# Shaping a nanobody against a transposase

The target is a transposase, or possibly a single domain of one.

Target sequence: MPASMFSYTKTVLESVSFDPKLFSKEVEKAIKMLLPYELEQLVNWLYSFTTARPELKGCLAYVAE

The binder is a nanobody of 123 residues.

Starting sequence: EVQLVESGGGLVQPGRSLTLSCAASGFRLGLFLMGWYRQAPGKQRELVAAIHFSNINYADSVKGRFTISRDNAKNSIYLQMNSLRPEDTALYYCAKVGNILTKSFDVEEMAYWGQGTQVTVSS

Modelled complex:
Amino acid sequence: MPASMFSYTKTVLESVSFDPKLFSKEVEKAIKMLLPYELEQLVNWLYSFTTARPELKGCLAYVAE
Amino acid sequence: EVQLVESGGGLVQPGRSLTLSCAASGFRLGLFLMGWYRQAPGKQRELVAAIHFSNINYADSVKGRFTISRDNAKNSIYLQMNSLRPEDTALYYCAKVGNILTKSFDVEEMAYWGQGTQVTVSS
Repeated sequence: MPASMFSYTKTVLESVSFDPKLFSKEVEKAIKMLLPYELEQLVNWLYSFTTARPELKGCLAYVAE
Repeated sequence: EVQLVESGGGLVQPGRSLTLSCAASGFRLGLFLMGWYRQAPGKQRELVAAIHFSNINYADSVKGRFTISRDNAKNSIYLQMNSLRPEDTALYYCAKVGNILTKSFDVEEMAYWGQGTQVTVSS
């Protein structure tokens, strides 16, 4: 079954979430690859995913700057 | 570095219109919550309008009269102000949140501010 690029992106981000530096690097890569409406989905998902993960929330402070 | 430059303010009569522009540099504007805020003499700075992706929020006092918009190609946001009233007189600021994950448009959540553009509505 084909997966959306956003669904694939979530899977990758979950798999690297043990390492905040690698996680932020993969977020920056996704920002360059995803379509505009997928970026909204990504940001919303990141908000939810990092709610209980302050180390991941902190590493994203500088993404896309 | 992040820079926000407002323009388009002026002295206008009640009932007239103005368009404010905010040109951004140093970041990709379309990823972040951005907003217009205003401060009249003796008052606290307050939200006018905010935009983040498809989500737009207006202060009640401006709904139906003001429209926020975004042009990602120009890395800019705009505020179209129609049916201006004397109580709209204020210094208008463009502002950006500091974190891509911020969804709050509270004044306290804004990390970067322009220098402001004055709007004066008077006979």

The site is a largely helical surface. Its hydrophobic residues, including I31, L39, V43, L46, Y47 and L60, lie among polar ones such as E40, N44 and K57, and a terminal loop carries A64 and E65. All structures and binding effects described here are computed predictions, not experimental findings.

The nanobody initially meets this site with L31 and F32 in CDR1, F53 and S54 in CDR2, and K96, I100, L101 and K103 in CDR3. Numbering runs sequentially along each chain and follows no antibody scheme. Every change is made to the binder, and each trial builds on and is compared with the incumbent, the best design so far.

## Trial 1: L101E

Does L101E leave predicted binding unchanged?

Result: No, it falls sharply, and the change is dropped. In CDR3, L101 rests against the target's L46, Y47 and L60, whereas the glutamate variant has no reliable binding pose. A charge is probably costly to bury in this greasy patch.

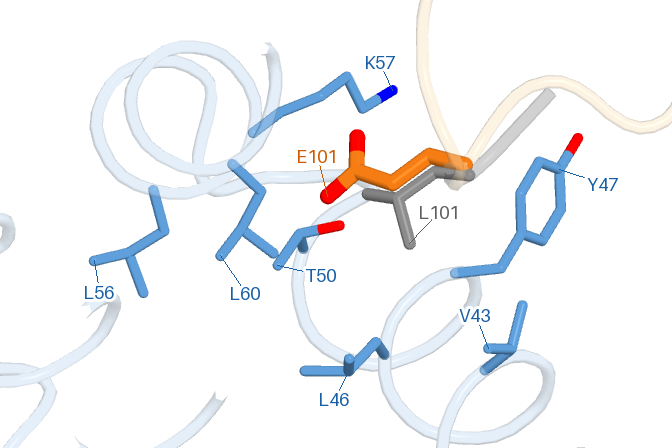
L101E overlaid on the incumbent's pose, with the old side chain gray, the new one orange and target residues, including L46, Y47 and L60, blue. Only one of the repeated predictions is pictured each time, with dashes for its possible hydrogen bonds; the text goes by what most predictions agree on, which may be fewer bonds.

## Trial 2: R28Y+F53D+S54T

Is R28Y+F53D+S54T predicted to bind worse than the incumbent?

Result: Yes, far worse, so it is set aside. Beforehand, R28 in CDR1 only grazes the target, F53 lies against target L39, E40 and V43, and S54 hydrogen-bonds to E40. The variant cannot be placed with confidence. Trading an aromatic ring for an acid beside E40 is a plausible cause, though it is not isolated.

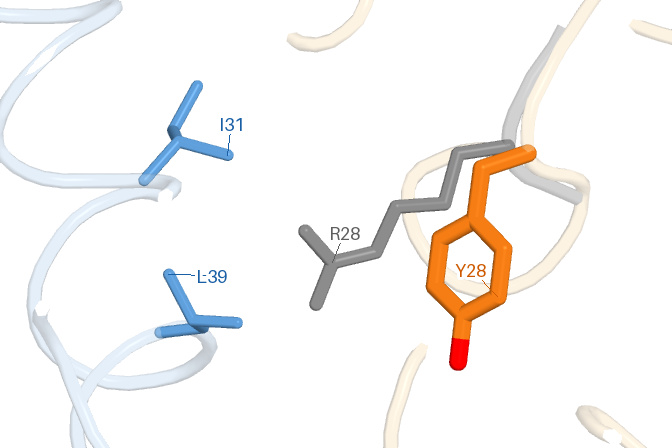
R28Y overlaid on the incumbent's pose, near target I31 and L39.

## Trial 3: S54K

How about S54K: good idea or bad idea for binding?

Result: Bad idea; predicted binding drops steeply, and serine stays. Lysine might seem a natural partner for target E40, but replacing the serine that hydrogen-bonds to it leaves no dependable pose. This spot may need a short side chain more than an opposite charge.

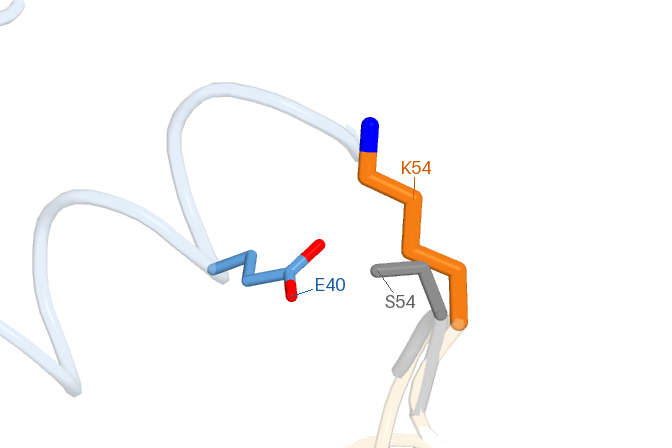
S54K overlaid on the incumbent's pose, beside target E40.

## Trial 4: F32V+G98K+L101W

Does F32V+G98K+L101W favor binding or disfavor it?

Result: It strongly disfavors it in the prediction and is discarded. In the incumbent, F32 touches target A64, G98 in CDR3 skims A61 and E65, and L101 occupies the hydrophobic patch. No convincing pose emerges afterward. Shrinking one side chain while enlarging the others may spoil the fit, but the blame cannot be divided.

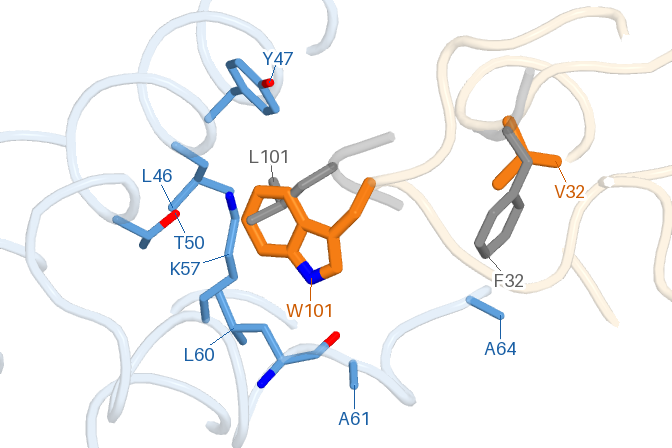
L101W and F32V, with target residues including L46, Y47, L60 and A64.

## Trial 5: K103P

Does K103P bring about stronger binding than the incumbent's?

Result: No, predicted binding weakens greatly, and the starting design stands. K103 hydrogen-bonds to target N44 and lies along Y47, while the variant has no trustworthy pose. Proline cannot donate that bond, and its ring may also distort CDR3.

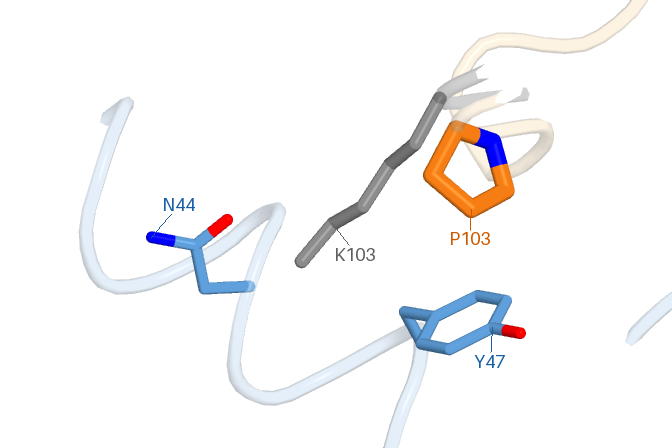
K103P, with target N44 and Y47.

## Trial 6: K103R

Does K103R leave predicted binding unchanged?

Result: No, it goes up, and this variant becomes the incumbent. Arginine keeps the hydrogen bond to target N44 and the contact with Y47, and here it also presses against N44. Its broad, flat tip probably offers more surface while preserving lysine's reach and charge.

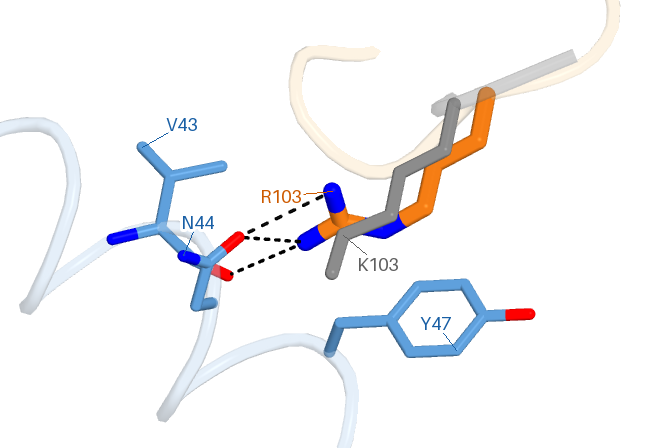
K103R, with target V43, N44 and Y47.

## Trial 7: L33A+G98K+R103V

Is L33A+G98K+R103V expected to bind worse than the incumbent?

Result: Yes, much worse, and it is rejected. V103 still touches target Y47 but loses both the bond and the packing with N44. K98, like glycine, only skims the target, and position 33 in CDR1 has no lasting contact either way. Losing N44 is the visible suspect, although the other changes may contribute.

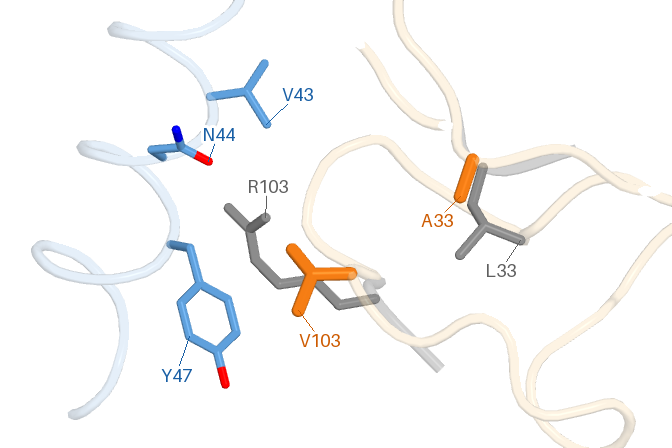
R103V and L33A, with target V43, N44 and Y47.

## Trial 8: L33I+N57K+N99D

Now L33I+N57K+N99D: good idea or bad idea for binding?

Result: Good idea; predicted affinity rises, and all three changes carry forward. In CDR3, N99 only brushes target K57, L60 and A61, whereas D99 settles against A61. Binder positions 33 and 57, the latter in CDR2, make no steady contact before or after. Elsewhere, binder R28 gains packing against target I31. The aspartate may suit the nearby positive charge of target K57, but no single change can claim the gain.

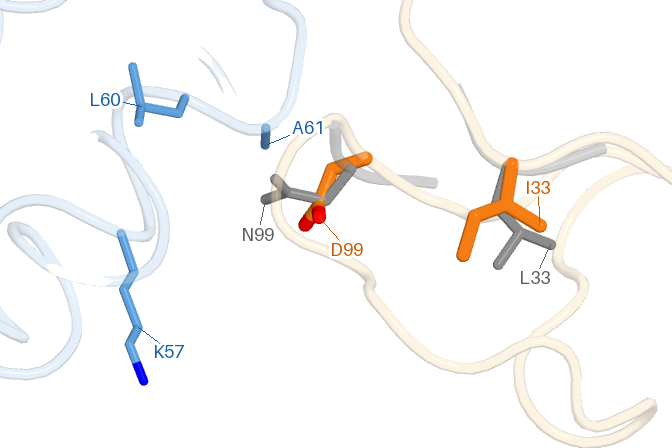
N99D and L33I, with target K57, L60 and A61.

## Trial 9: D99L+R103N+Y112N

Does D99L+R103N+Y112N favor binding or disfavor it?

Result: It heavily disfavors modelled binding and is not kept. The changes replace D99, which meets target A61, R103, which holds N44 and Y47, and Y112, a CDR3 residue glancing off E65. The pose becomes uncertain. Asparagine may be too short to do arginine's job, though that is only one possible cause.

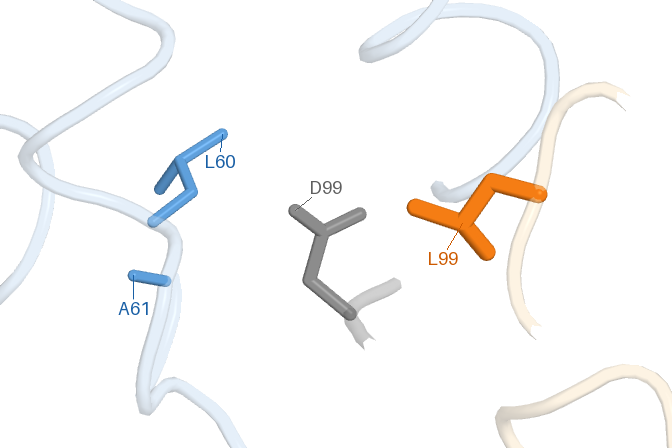
D99L overlaid on the incumbent's pose, near target L60 and A61.

## Trial 10: R28Y+F53N+R103L

Does R28Y+F53N+R103L produce stronger binding than the incumbent's?

Result: No, computed binding is far weaker, and the incumbent stays. R28 by now packs against target I31 and hydrogen-bonds to its backbone, F53 covers L39, E40 and V43, and R103 engages N44 and Y47. The variant finds no reliable pose, perhaps because every CDR is disturbed at once.

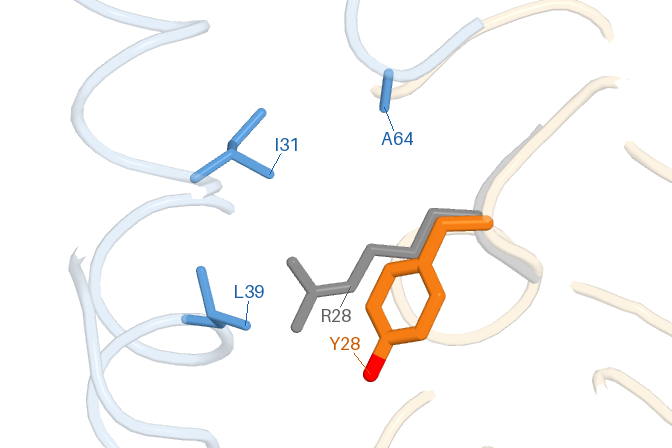
R28Y overlaid on the incumbent's pose, with target I31, L39 and A64.

## Trial 11: G98R+D99Y+L101M

Does G98R+D99Y+L101M leave predicted binding where it is?

Result: No, it goes down a long way, and the changes are dropped. R98 hardly reaches the target, but Y99 adds contact with target K57 and M101 with Y47. Binder I100 also gains target L46, and R28 gains E65.

However, R28 loses its packing on target I31 and its backbone bond to A64, and binder F32 leaves A64 too. A bulkier CDR3 may be unseating CDR1, at a cost the new contacts do not repay.

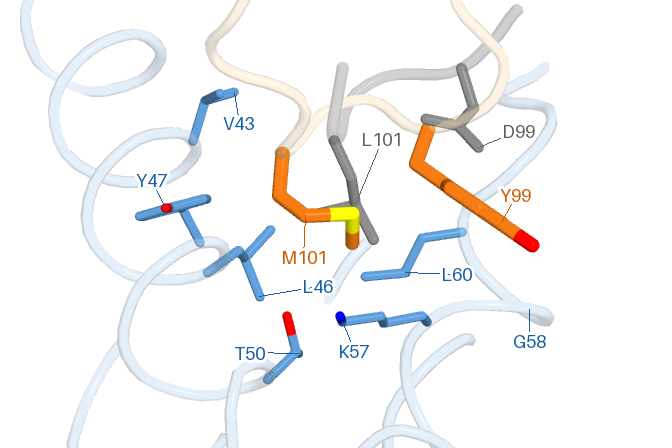
L101M and D99Y, with target residues including L46, Y47, K57 and L60.

## Trial 12: R28F

Is the R28F variant a worse predicted binder than the incumbent?

Result: Yes, it is worse, so arginine remains. The backbone-to-backbone bond with target A64 survives, but the hydrogen bond and packing with I31 disappear. A phenyl ring has no donor to offer a backbone carbonyl, which likely explains the loss.

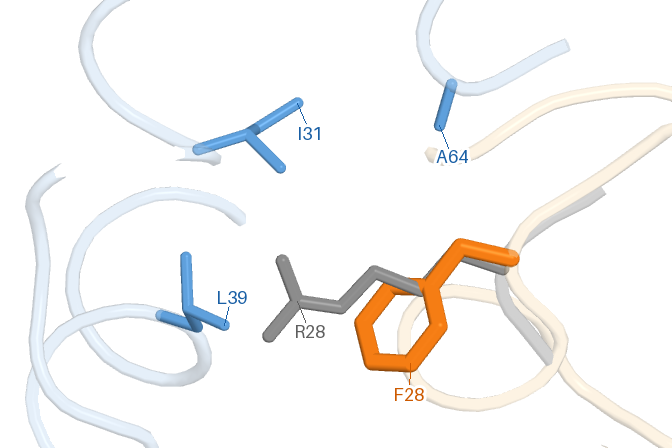
R28F, with target I31, L39 and A64.

## Trial 13: T102V

What about T102V: good idea or bad idea for binding?

Result: Good idea; predicted affinity rises, making this the incumbent. Neither threonine nor valine at this CDR3 position touches the target steadily, so contacts do not explain the gain. Swapping a hydroxyl for a methyl might influence the loop's shape between L101 and R103.

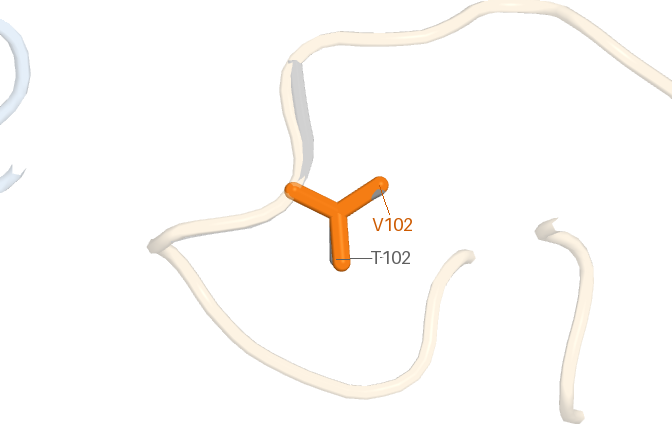
T102V, with no target residue near enough to draw.

## Trial 14: R103L

Does R103L favor binding or disfavor it?

Result: It is predicted to disfavor it severely, and arginine is retained. R103 bonds to target N44 and leans on Y47, and leucine alone is enough to leave the pose uncertain. Hydrophobic bulk apparently cannot replace a long hydrogen-bond donor here.

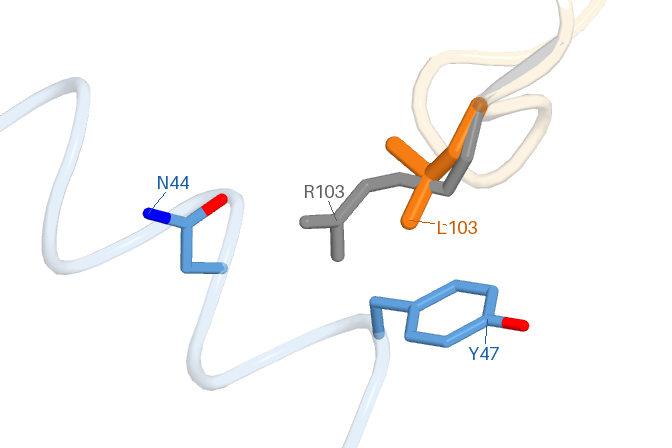
R103L overlaid on the incumbent's pose, with target N44 and Y47.

## Trial 15: G98W

Does G98W bring about stronger binding than the incumbent's?

Result: No, predicted binding weakens, and glycine stays. Tryptophan only skims target A61 and E65, just as glycine does, so the contacts offer no explanation. The loop may rely on glycine's small size or backbone freedom.

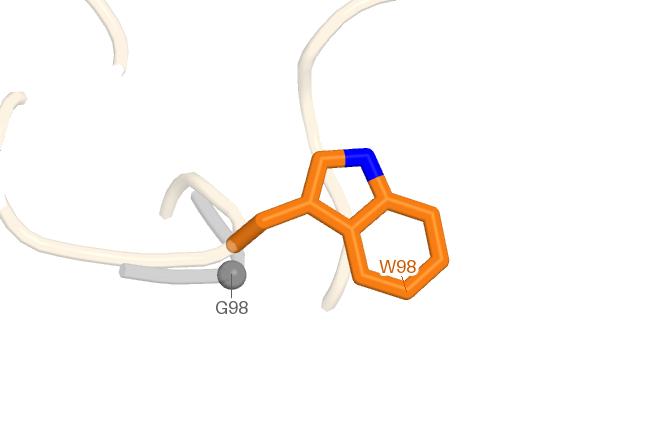
G98W, with no target residue close enough to be shown.

## Trial 16: R28Q

Does R28Q leave predicted binding unchanged?

Result: No, it goes down, and the change is discarded. Q28 keeps the backbone bond with target A64 but loses hold of I31, and binder R103 regaining packing on target N44 does not compensate. Glutamine can donate hydrogen bonds, so taken with R28F, this suggests that arginine's length or charge matters.

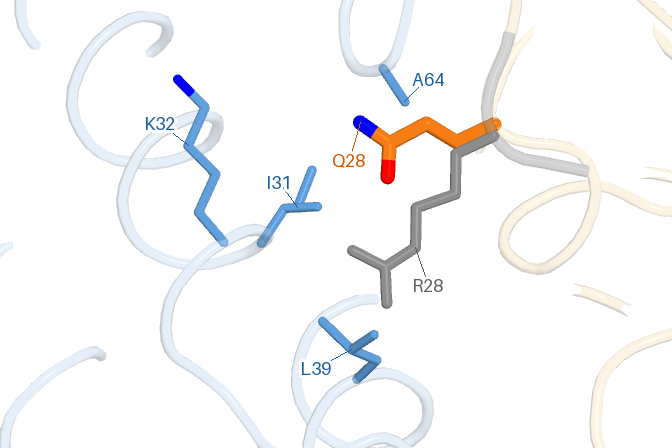
R28Q, with target I31, K32, L39 and A64.

## The resulting design and what the target wants

The best design overall carries L33I+N57K+N99D+T102V+K103R. It is predicted to bind far better than the start, with a confidently modelled interface.

Final sequence: EVQLVESGGGLVQPGRSLTLSCAASGFRLGLFIMGWYRQAPGKQRELVAAIHFSNIKYADSVKGRFTISRDNAKNSIYLQMNSLRPEDTALYYCAKVGDILVRSFDVEEMAYWGQGTQVTVSS

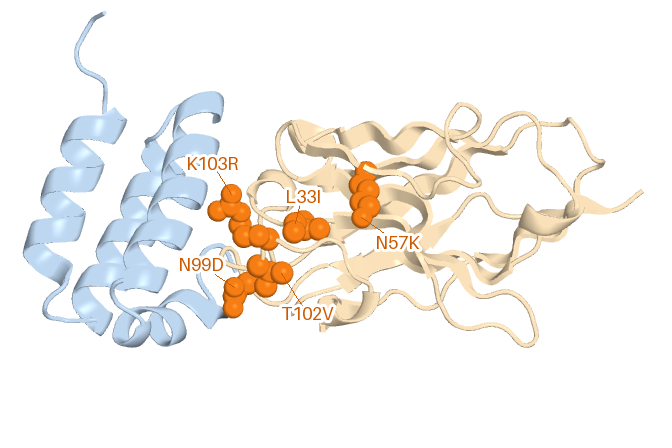
The whole final complex, with the target pale blue, the binder pale orange and the side chains that differ from the start as orange spheres.

The predictions favor hydrophobic side chains against the target's helices: binder L31 on I31 and L39, F53 on L39, E40 and V43, and L101 on L46, K57 and L60. At the target's far end, binder D99 meets A61, F32 meets A64 and F27 meets E65, which also forms a salt bridge with binder K96.

They also favor polar side chains of suitable reach: arginine at 28 for the backbone of target I31, a small serine at 54 for E40, and arginine at 103 for N44 and Y47. Valine at 102 helps without steady contact, while I33, K57 and D99 in the binder are supported only as a group.

The predictions argue against an acid at 101, lysine at 54, tryptophan at 98, proline or leucine at 103, and phenylalanine or glutamine at 28. Added bulk in CDR3 deserves caution wherever it costs CDR1 its contacts with target I31 and A64.